# A nanobody against a DjlA N-terminal domain protein

The target is a co-chaperone DjlA N-terminal domain-containing protein from Pseudomonadota.

Target sequence: MSHREFPTSVTQGTICSYFWAGVAVGVLPLQRSKDWAFSIIEALDEPPFEVIEIAIANDHNSAMDALQAAAHGGDQQAAGRLLLADILVQLKAGDVTVEEATLAAMRVAQTTSLPDDVYYQFNVLDDELQLAFNGTYGNPAEITLEVLKALEEHADAT

Starting nanobody, numbered sequentially along the chain: QVQLVESGGGLVQPGGSLRLSCAASGRSFSGYAMNWVRQPPGKGLEWVSGISGLGGYTTYADSVEGRFTIIRDNDKKMVYLQMTSLKTEDTAVYYCARTSTFDGGLDYEGQGTQVTVSS

The structures here are computed rather than measured, so every effect on binding is a prediction.

## The CDR2 flank and the CDR3 loop

Can the Y57S mutant out-bind the starting design? No, it is predicted to fall far short. The binder's Tyr57, in CDR2, rests against target Pro29, and with serine the binder finds no reliable placement. Serine is probably too short to cover the proline ring. The starting sequence remains the working design.

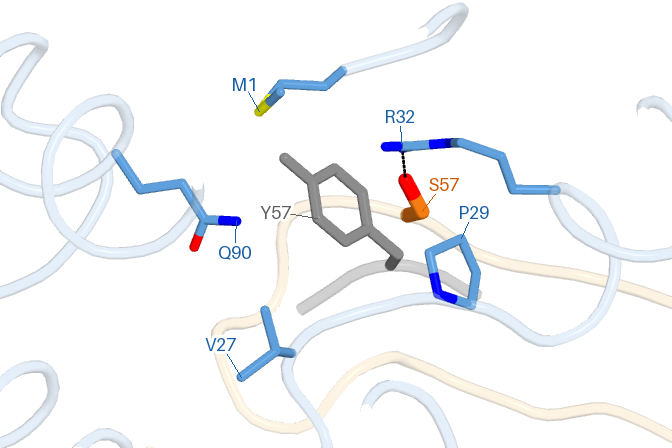
Y57S, with the old side chain in gray, the new one in orange and target residues including Pro29 and Arg32 in blue. Dashes in these pictures mark polar contacts in a single prediction; the text counts only contacts that most of the models share.

Does T101Q give better affinity than the working design has? Yes, predicted affinity improves. Thr101, in the binder's CDR3, only grazes target Trp20, Ala24, Val25 and Thr111. Glutamine lies against target Val25 and Arg107 and hydrogen-bonds to Gln110, its extra length apparently bringing an amide within reach of that helix. Binder Thr59 also gains a hydrogen bond to the backbone of target Gln31. T101Q is carried forward.

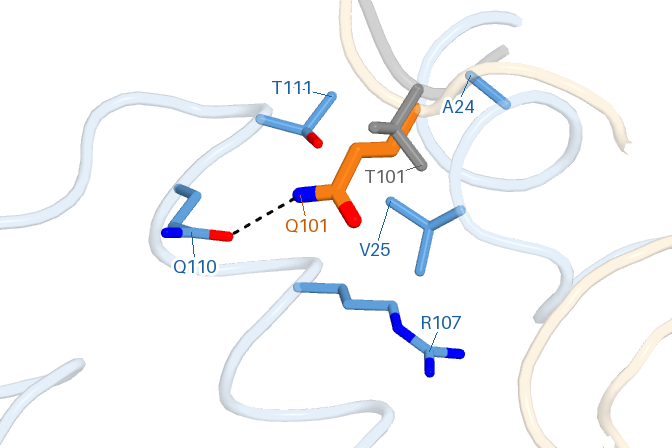
T101Q beside target Val25, Arg107 and Gln110.

Were the binder to carry D103G, how would it fare? It is expected to do far worse than the working design. Asp103 of CDR3 merely brushes target Trp20, so its contacts do not explain why the mutant lacks a dependable pose. Glycine may make the loop too flexible.

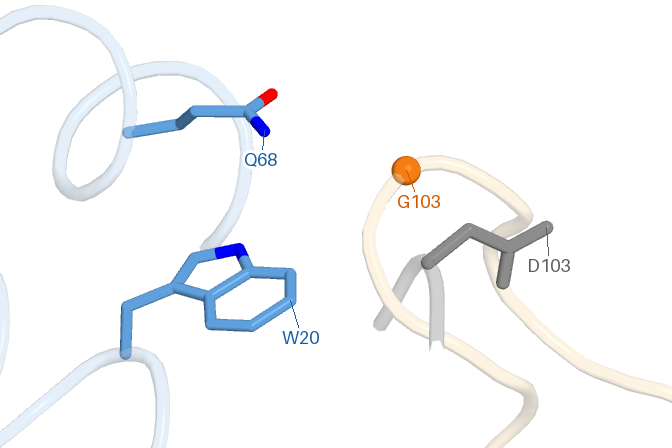
D103G overlaid on the earlier design's pose, with target Trp20 and Gln68.

Does L106Q bring about stronger binding? No, modelled binding weakens sharply. Leu106, late in CDR3, sits against target His60, whereas the mutant has no convincing fit. A polar amide is probably a poor replacement for a hydrophobic surface against the histidine ring.

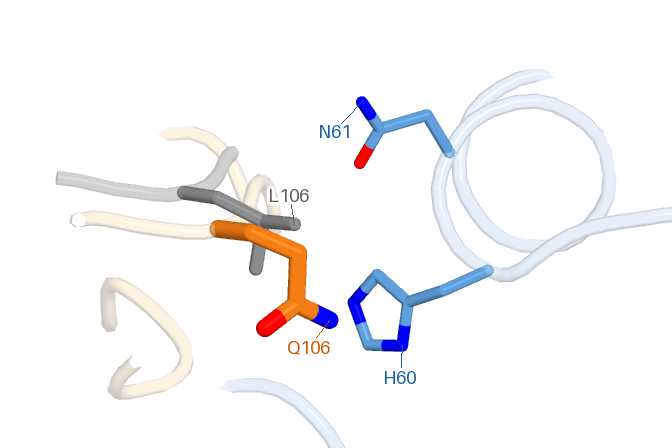
L106Q near target His60 and Asn61.

How does T59L alter the interaction? The predicted interaction is greatly diminished. Binder Thr59, on the strand leaving CDR2, touches target Gln31 and hydrogen-bonds to its backbone. Leucine has no hydroxyl to offer, which may be why the binder's position becomes uncertain.

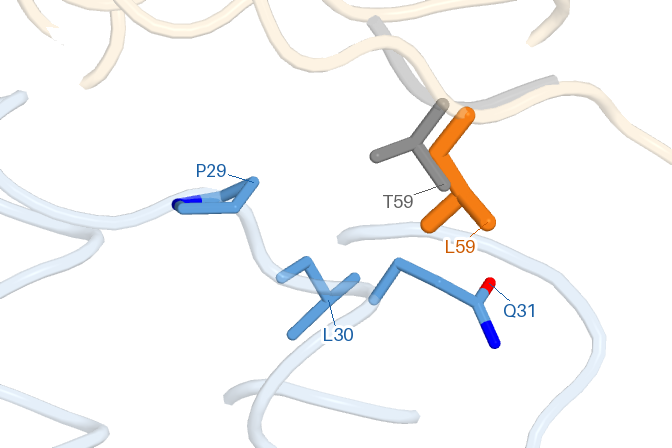
T59L with target Pro29, Leu30 and Gln31.

Can the Y57Q mutant out-bind the working design? Yes, it is predicted to. Gln57 keeps tyrosine's contact with target Pro29 and adds a hydrogen bond to target Arg32. Taken with the serine result, this suggests that the position needs reach more than an aromatic ring. Y57Q joins T101Q in the working design.

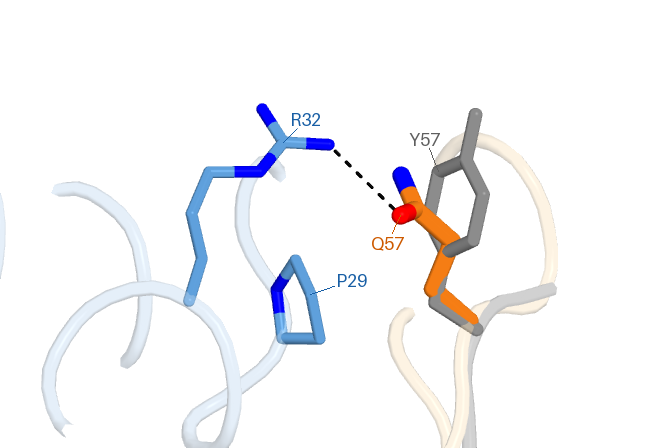
Y57Q beside target Pro29 and Arg32.

## Along the target helix from Glu100 to Arg107

Does G31F improve affinity? No, computed affinity is much poorer. Gly31, in the binder's CDR1, hydrogen-bonds through its backbone to target Arg107, and the mutant cannot be placed with confidence. Such a close backbone approach probably leaves little room for a phenyl ring.

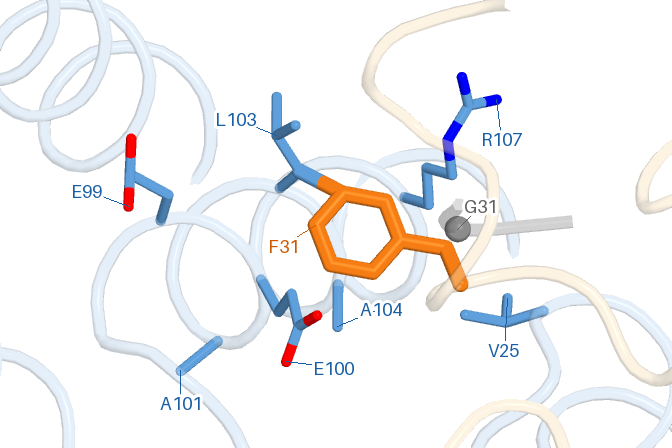
G31F among target Glu100, Leu103, Ala104 and Arg107.

How would the binder fare with L54F? It is expected to do worse than the working design. Leu54, at the tip of CDR2, nestles among target Val27, Gln90, Val96, Glu100 and Ala104, with a backbone-to-backbone hydrogen bond to Gly26. Phenylalanine keeps all of this and reaches target Ile87, while binder Ser30 gains packing and a hydrogen bond with target Glu100. These contacts do not explain the decline, though the ring may fit with some strain.

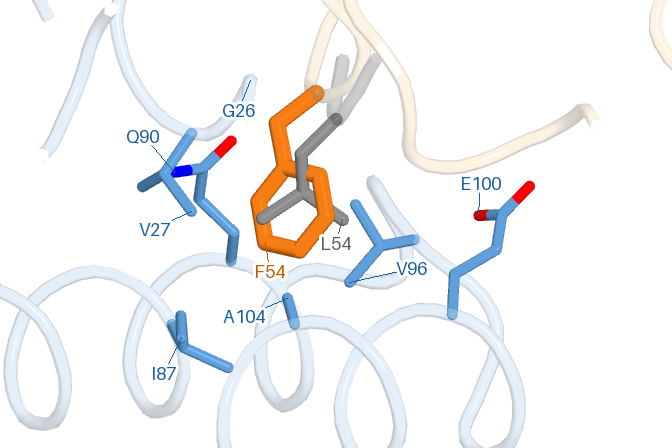
L54F among target Val27, Ile87, Gln90, Val96 and Glu100.

Does Y32E strengthen binding? Yes, stronger binding is predicted. Tyr32 of CDR1 leans on target Arg107, which glutamate hardly touches. Elsewhere, binder Arg27 recovers the salt bridge to target Asp126 seen in the starting design, and the backbone of binder Gln101 gains a hydrogen bond to target Thr111. The smaller side chain may let neighboring loops settle, and its negative charge may suit the nearby arginine. Y32E is kept alongside Y57Q+T101Q.

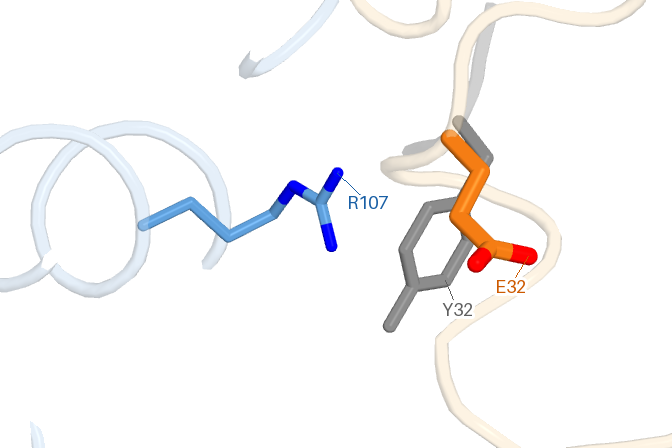
Y32E next to target Arg107.

## The target's Gly26 loop, His60 and their surroundings

Can the S52D mutant out-bind the working design? No, it is predicted to trail far behind. Ser52 of CDR2 lightly touches target Gly26, Leu28 and Pro29, and with aspartate no clear binding pose emerges. A carboxylate probably finds little to offset its charge beside nonpolar residues and backbone.

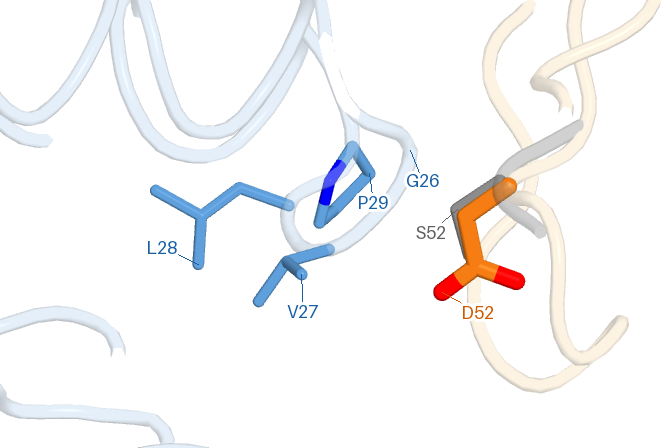
S52D overlaid on the earlier design's pose, with target Gly26 through Pro29.

Does N35Y give the binder better affinity? No, modelled affinity is far poorer. Asn35, at the end of CDR1, just reaches target His60. Tyrosine leaves the complex poorly defined, perhaps because it crowds the space where that histidine meets binder Trp47 and Leu106.

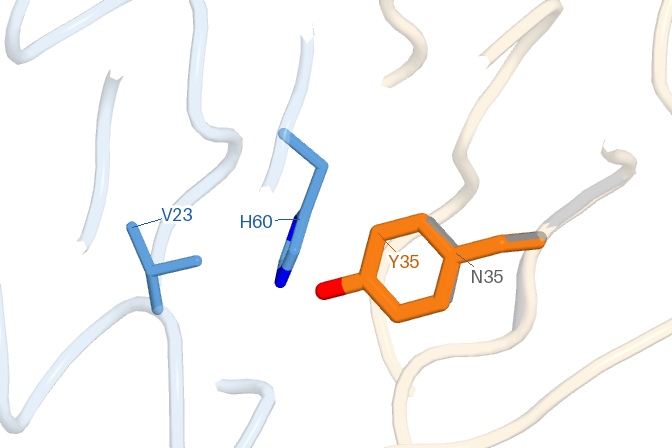
N35Y overlaid on the earlier design's pose, with target Val23 and His60.

Were the binder to carry T99L, how would it compare with the working design? It is expected to be far worse. Thr99, at the base of CDR3, contacts target Ala24 in the starting design and His60 in the working design. The mutant has no trustworthy placement, which suggests that leucine is too bulky here.

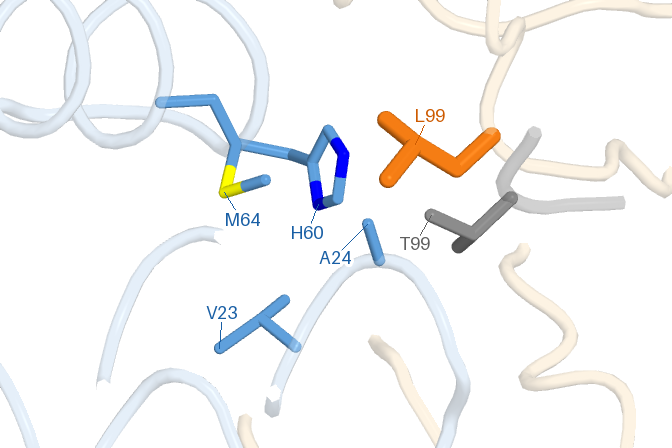
T99L overlaid on the earlier design's pose, with target Ala24, His60 and Met64.

Does L54F bring stronger binding now that Glu32 is in the binder? No, predicted binding weakens greatly. Phenylalanine retains leucine's backbone bond to target Gly26 and its contacts with Val27, Glu100 and Ala104, but leaves Val96 and presses on Gly26, Leu103 and Arg107. Binder Gln57 and Gln101 gain hydrogen bonds to the backbones of target Val27 and Arg107, respectively. However, binder Thr59 loses its packing against target Leu30 and its bonds to the Leu30 and Gln31 backbone. The ring seems to shift CDR2 at the expense of that anchor.

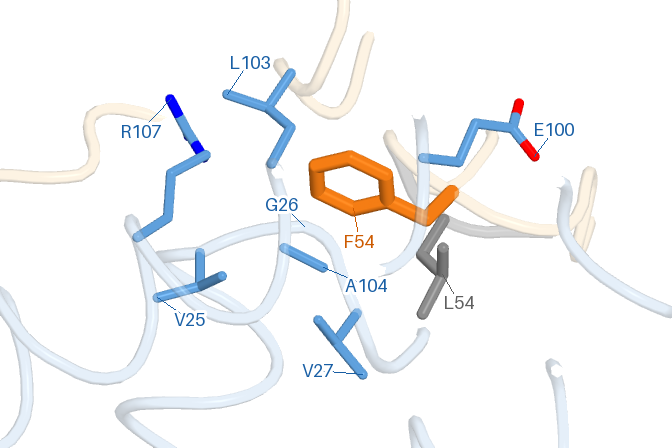
L54F with target Gly26, Val27, Leu103 and Arg107.

How does S30M alter the interaction? Its predicted strength is about the same. Ser30 of CDR1 has no consistent partner, while methionine lies against target Glu99, Glu100 and Leu103. Restraining a flexible side chain on this partly charged surface may cost as much as it gains. The working design keeps serine.

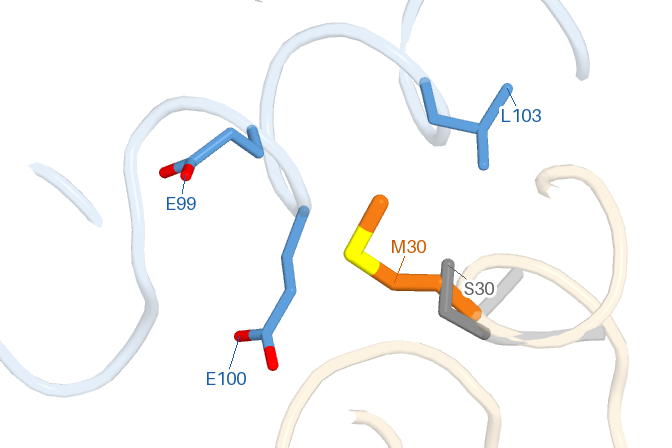
S30M beside target Glu99, Glu100 and Leu103.

Can the G53E mutant out-bind the working design? No, its computed binding falls far short. Gly53 of CDR2 forms a backbone-to-backbone hydrogen bond with target Gly26, and glutamate leaves the binder without a settled pose. The chains probably pass too close to admit a long, charged side chain.

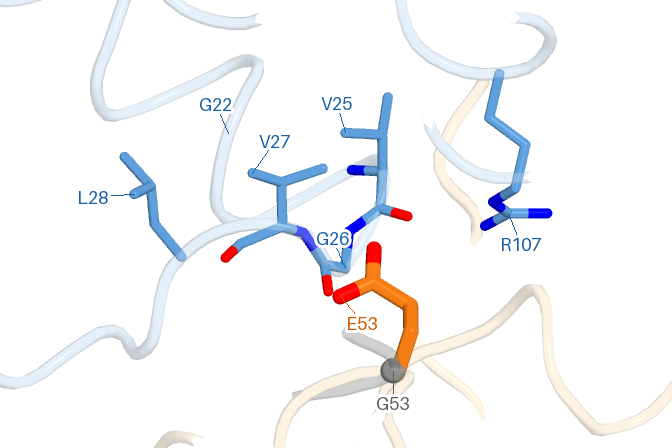
G53E overlaid on the earlier design's pose, with target Val25, Gly26, Val27 and Arg107.

Does L106T raise affinity? No, predicted affinity drops steeply. Binder Leu106 still rests on target His60, and threonine, like glutamine before it, yields no reliable complex. Both are more polar than leucine, which points to a need for hydrophobic contact here.

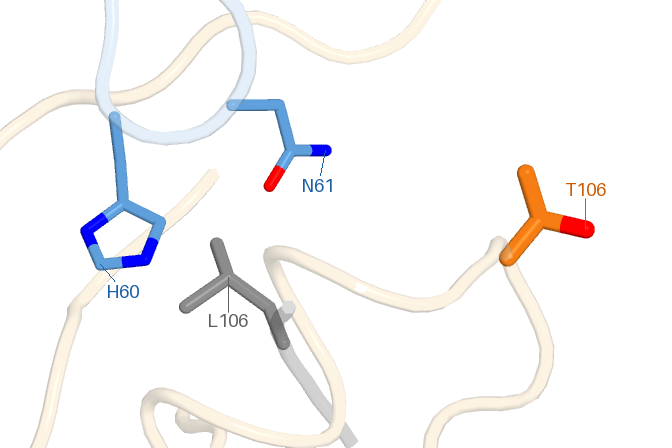
L106T overlaid on the earlier design's pose, with target His60 and Asn61.

How would T59L fare on top of Y32E+Y57Q+T101Q? It is expected to do far worse than the working design. Binder Thr59 now touches target Leu30 and Gln31 and hydrogen-bonds to the backbone of each. Leucine preserves the packing but loses the bonds, and binder Trp47 loses contact with target Asp59. Both T59L mutants suggest that the hydroxyl matters.

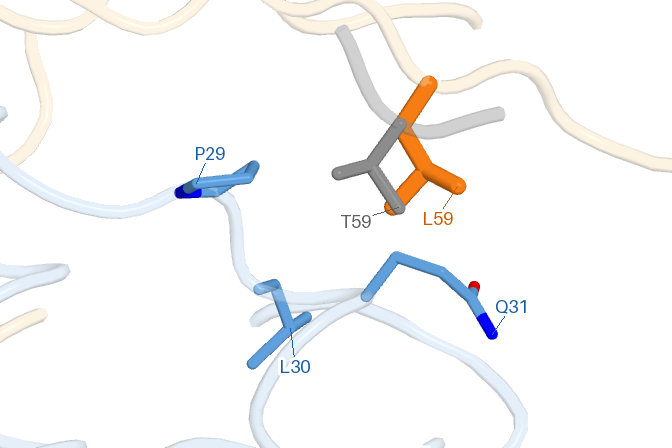
T59L alongside target Pro29, Leu30 and Gln31.

## The interface as a whole

The best design carries Y32E+Y57Q+T101Q. Its interface is confidently modelled, and it is predicted to bind far better than the starting nanobody.

Final sequence: QVQLVESGGGLVQPGGSLRLSCAASGRSFSGEAMNWVRQPPGKGLEWVSGISGLGGQTTYADSVEGRFTIIRDNDKKMVYLQMTSLKTEDTAVYYCARTSQFDGGLDYEGQGTQVTVSS

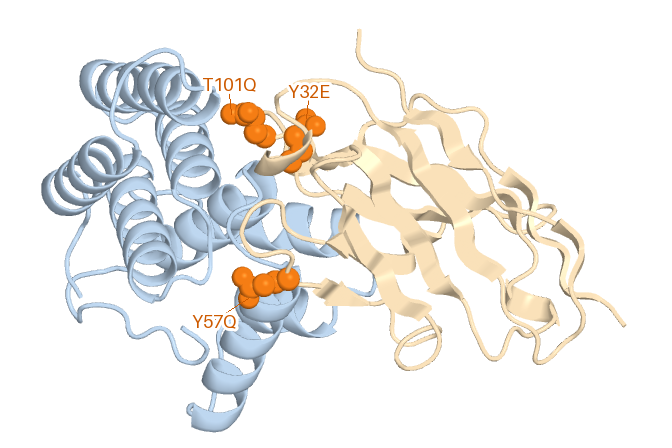
The final complex, with the target in pale blue, the binder in pale orange and the Y32E+Y57Q+T101Q side chains as orange spheres.

What does this target want from a binder? The predictions favor polar side chains that both pack and hydrogen-bond: Gln57 at target Pro29 and Arg32, Thr59 at target Leu30 and Gln31, and Gln101 at target Val25, Arg107, Gln110 and Thr111. They favor glycine at binder positions 31 and 53, where the backbone meets target Arg107 and Gly26, and leucine at 54, against target Val27, Val96 and Ala104. Target His60 is held by binder Trp47, a compact Thr99, a hydrophobic Leu106 and the backbone of Gly104. In CDR1, Arg27 pairs with target Asp126, and glutamate is preferred to tyrosine at 32.

The predictions argue against added bulk at binder positions 31, 35, 54 and 99, and against acidic residues at 52 and 53. They also disfavor a short side chain at 57, loss of the hydroxyl at 59, glycine at 103 and polar residues at 106. Extra contacts alone, as with Met30 or Phe54, do not ensure better predicted binding.